The starting design is a 123-residue nanobody (VHH) modelled against bacilliredoxin CHU_0972 from Cytophaga hutchinsonii, with all three CDR loops resting on a largely helical surface.

Target sequence: MYPEQLVAPMKAELANAGFTELTTPEAVEAFMKKPGTSMIVINSVCGCAAGTARPGVRKSLEHSKLPAHLGTVFAGVDKEAVNKAREYTLPYPPSSPAIAVFKDGNLVHFVERHHIEGRSADMIATHLKMVYDEL

Starting nanobody: ELQLVESGGGLVQAGGSLTVSCAASGFSLGFLDVGWSRQAPGKERELVAMISLLGVIKYADTVEGRFTISRDNAKNTLYLQMNSLKPEDTAMYYCVATEHSPRGRRIRREEYWGQGTQVTVSG

Residues are numbered sequentially along each chain, not by an antibody scheme. In CDR1, F27 lies against target R119, F31 sits among target V111, H115 and H127, and D33 is near target E134. In CDR2, S52 and the L53 backbone hydrogen-bond to E134, while L53 and L54 together cover target H127, M130, V131 and E134. In CDR3, H100 meets target M130, P102 meets target D122, M123 and T126, and I107 also touches T126.

All structures and effects described here come from computation and have not been checked by experiment. Each variant is compared with the parent sequence, the best design up to that point.

## Variant 1: H100V

H100V in CDR3 is predicted to diminish binding. Valine still touches target M130, while binder I107 shifts from target T126 to M130. The shorter, branched side chain may alter how the loop sits, and new contacts with target H115 and L135 apparently do not compensate.

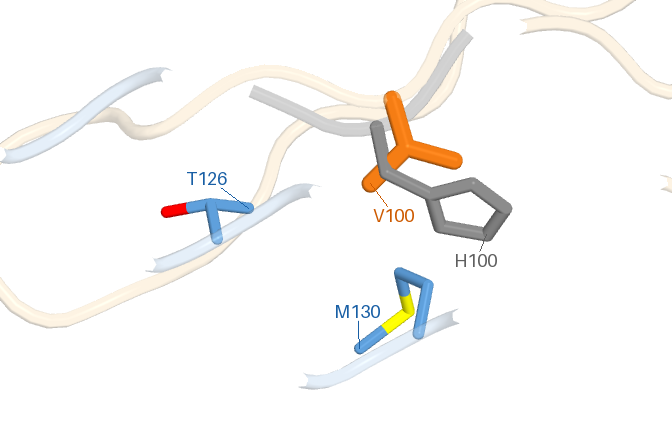
H100V with target T126 and M130; close-ups show the old side chain in gray, the new one in orange and target residues in blue. Here and below, any dashes link polar atoms that lie close in one sampled model; the description keeps to bonds found in a majority of the models.

## Variant 2: L54R

With L54R in CDR2, predicted binding is weaker. Leucine lies against target V131 and E134, whereas arginine meets target H114 in a different binding arrangement. A long, charged side chain probably suits this partly nonpolar site poorly.

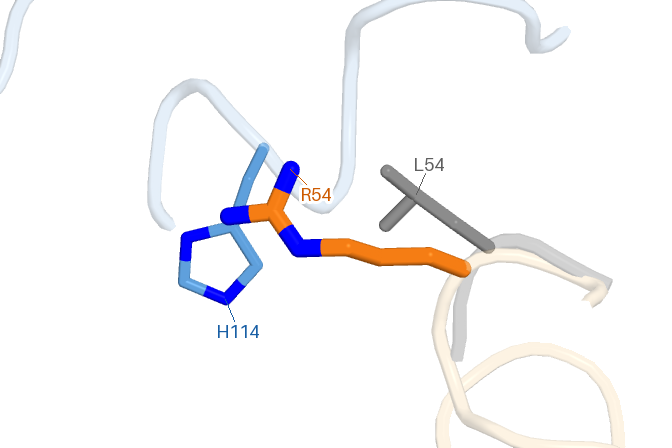
L54R and target H114, with the old binder overlaid on the new pose.

## Variant 3: F31M

F31M in CDR1 comes out far behind in the prediction. The ring that contacts target V111, H115 and H127 is gone, and the nanobody can no longer be placed reliably. This parent sequence may depend on the rigid ring as an anchor.

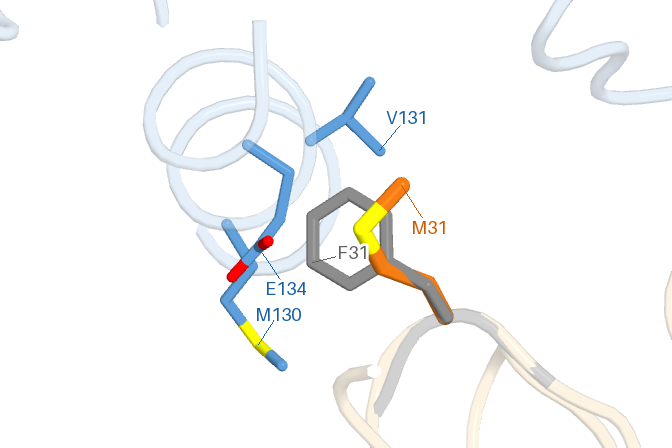
F31M and target M130, V131 and E134, with the old binder overlaid on the new pose.

## Variant 4: F31Q

F31Q is predicted to be severely damaging. The modelled complex is too uncertain to assign contacts to glutamine. A polar amide is plausibly a poor substitute for phenylalanine between target V111, H115 and H127.

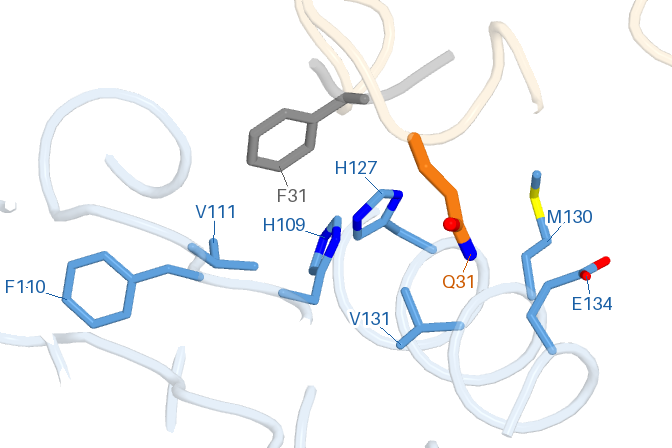
F31Q with target residues including V111, H127 and M130.

## Variant 5: I107Q

Computed binding goes down with I107Q in CDR3. Isoleucine rests against target T126, but glutamine yields no dependable binding geometry. Nonpolar contact with the threonine may help to seat the loop.

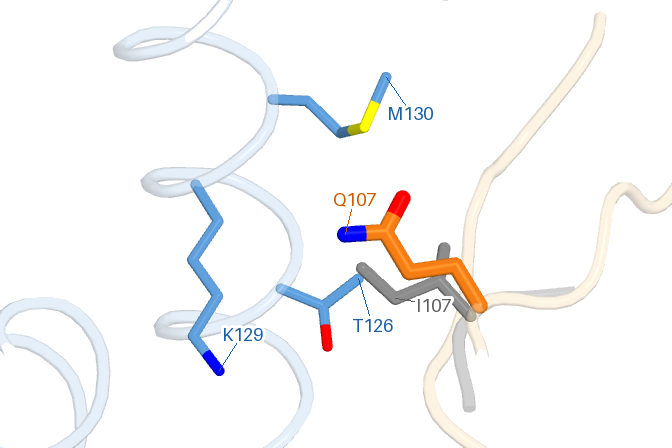
I107Q with target T126, K129 and M130.

## Variant 6: P102Q

The CDR3 change P102Q weakens predicted binding. Proline's contacts with target D122, M123 and T126 give way to a hydrogen bond from glutamine to target K129, and the nanobody sits differently. Proline probably supplies both a compact surface and a restraint on the loop.

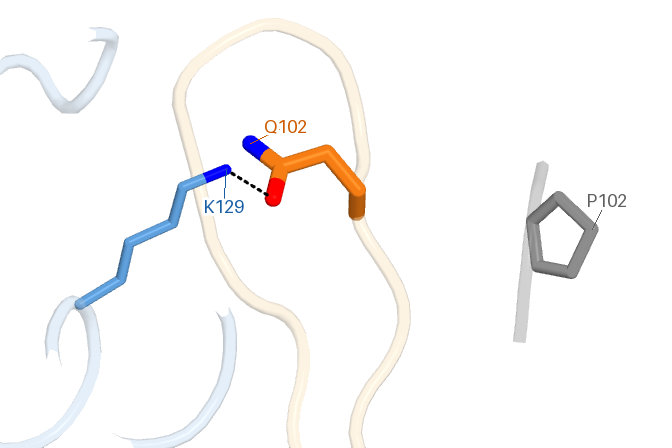
P102Q and target K129, with the old binder overlaid on the new pose.

## Variant 7: F27Y

F27Y in CDR1 is predicted to be tolerated, without a clear gain. Tyrosine keeps the contact with target R119 and adds a hydrogen bond to it, while binder L54 picks up target L135. The new bond may merely replace one to water. The change is not kept.

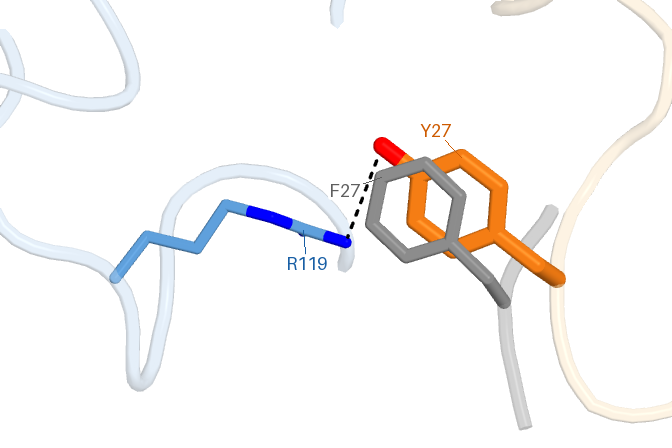
F27Y with target R119.

## Variant 8: F31Y

F31Y leaves computed binding about level and is not adopted. The nanobody nevertheless repositions, so that tyrosine only grazes target M123 instead of sitting among V111, H115 and H127. The contacts do not explain why this costs so little.

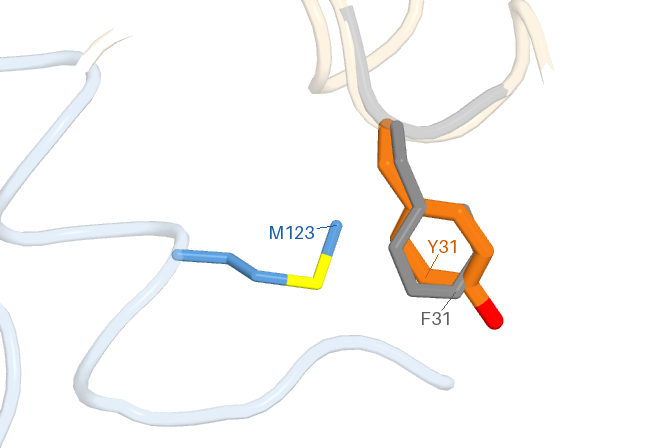
F31Y and target M123, with the old binder overlaid on the new pose.

## Variant 9: D33N

D33N in CDR1 is predicted to boost binding and enters the parent sequence. Aspartate places a negative charge near target E134, whereas asparagine is neutral, similar in size and makes only marginal contact. Relief of charge repulsion is the likely benefit.

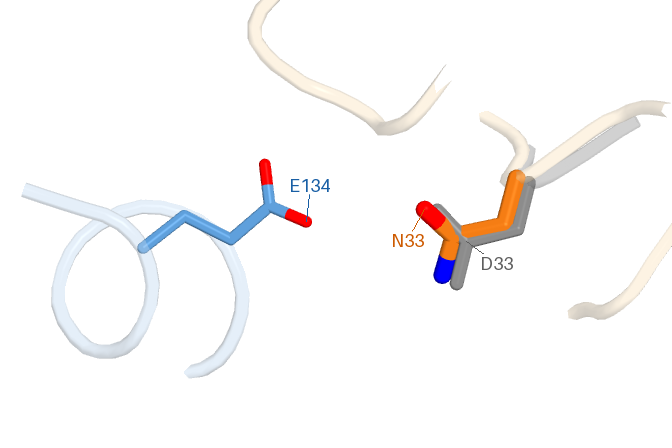
D33N with target E134.

## Variant 10: L54I

L54I comes out ahead in the prediction and is carried forward. In the parent sequence, which now has N33, leucine contacts target V108, H109 and E134, with a backbone hydrogen bond to E134. Isoleucine stays against V108 and E134, while neighbouring binder L53 gains a backbone hydrogen bond to target H109 and contact with V131. Branching nearer the backbone may seat CDR2 better beside the target strand.

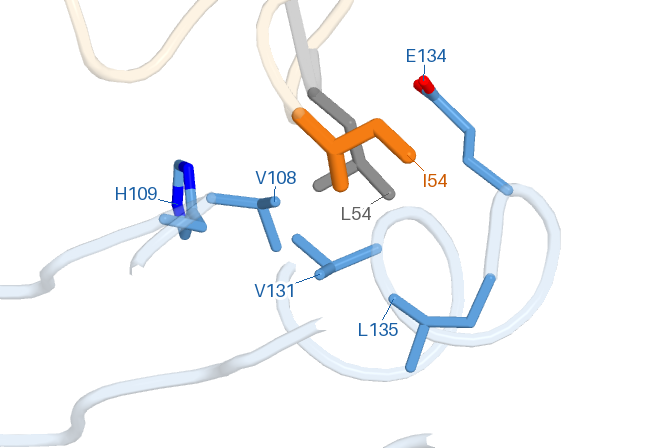
L54I with target V108, H109, V131, E134 and L135.

## Variant 11: N33H

Predicted binding is essentially unchanged by N33H, so N33 stays. Histidine forms a hydrogen bond to target E134, which asparagine hardly reaches. This suggests that avoiding a negative charge here matters more than adding a bond.

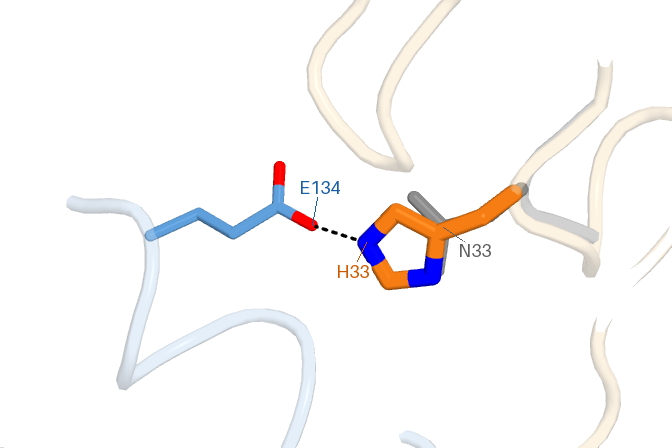
N33H with target E134.

## Variant 12: F31M

F31M, now made alongside N33 and I54, is predicted to be advantageous and is retained. Methionine preserves the contacts with target V111, H115 and H127 but lacks the one that phenylalanine makes with R119 in this parent sequence. These contacts alone do not explain the gain. Given the large predicted loss in variant 3, the intervening changes may secure the nanobody enough for a flexible side chain to fit.

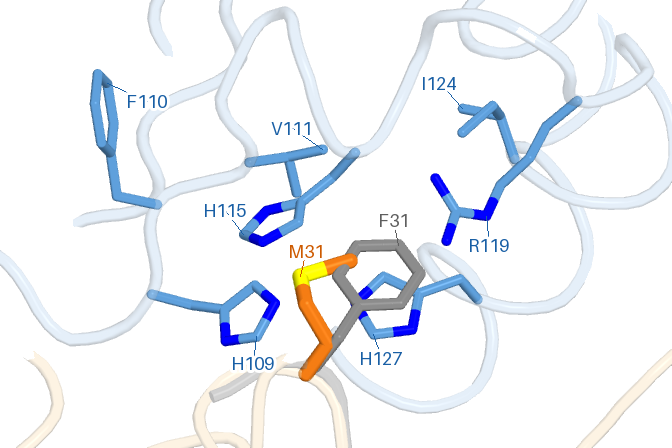
F31M with target residues including V111, H115, R119 and H127.

## Variant 13: H100W

Computed binding falls sharply with H100W. Histidine lies against target M130, but with tryptophan the nanobody's placement becomes uncertain. The larger ring may not fit the available space.

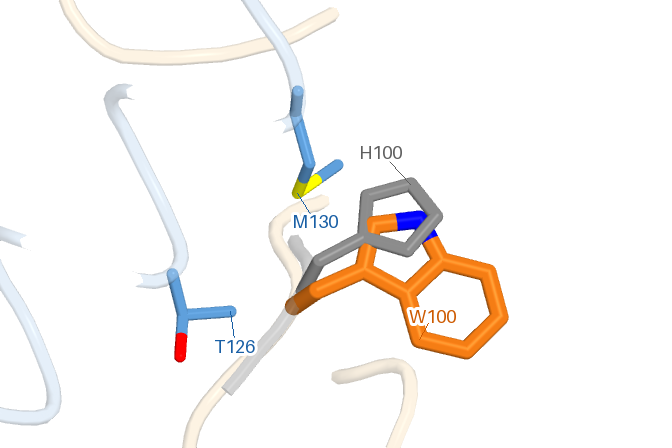
H100W with target T126 and M130.

## Variant 14: S52R

With S52R in CDR2, predicted binding is slightly stronger, and the change is kept. Serine's hydrogen bond to target E134 is replaced by a salt bridge, with arginine lying against the glutamate. Binder L53 and I54 also gain packing with target E134 and L135, respectively. Charge pairing and closer loop contact may both contribute.

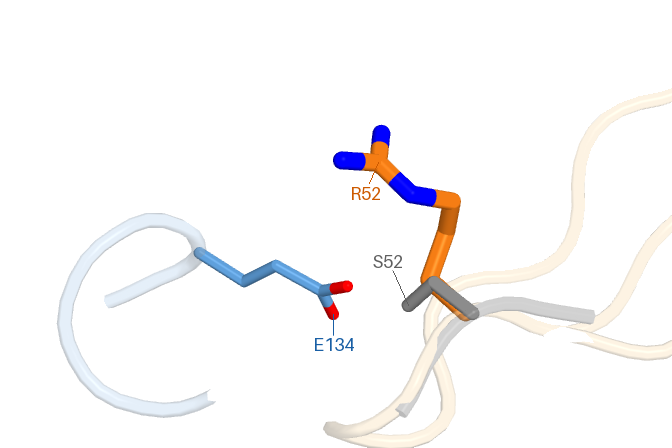
S52R with target E134.

## The final design and what the target favors

The best design combines F31M, D33N, S52R and L54I. It comes out far ahead of the start in the prediction, with a confidently modelled interface.

Final nanobody: ELQLVESGGGLVQAGGSLTVSCAASGFSLGMLNVGWSRQAPGKERELVAMIRLIGVIKYADTVEGRFTISRDNAKNTLYLQMNSLKPEDTAMYYCVATEHSPRGRRIRREEYWGQGTQVTVSG

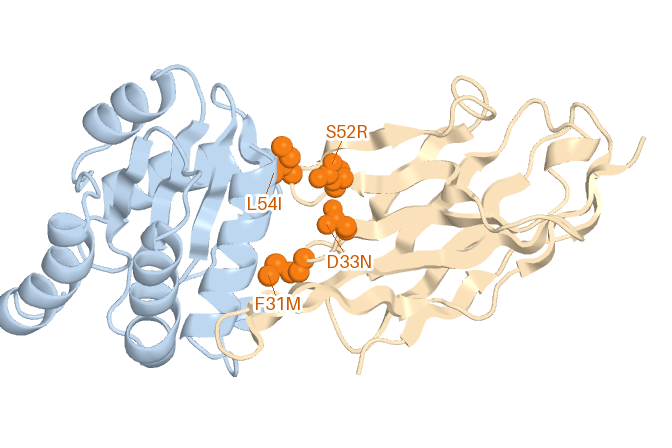
The final complex, with the target in pale blue, the binder in pale orange and side chains that differ from the start as orange spheres.

Around target E134, the predictions favor a neutral residue at binder position 33 and, slightly, arginine at 52. They also favor aliphatic residues next to that arginine: L53 and I54 cover target V108, M130, V131 and L135, with backbone hydrogen bonds to H109 and E134. The patch formed by target V111, H115 and H127 suits a hydrophobic residue at binder position 31, although methionine is preferred only in the background containing N33 and I54. Either phenylalanine or tyrosine at 27 serves against target R119. Binder S28 and framework N73 hydrogen-bond to target H115 and Y92, respectively, but no variant tests their importance.

Along the target helix from D122 to M130, the predictions favor keeping the mid-sized H100, rigid P102 and nonpolar I107 of CDR3. They disfavor glutamine at binder positions 31, 102 and 107, aspartate at 33, arginine at 54, and valine or tryptophan at 100.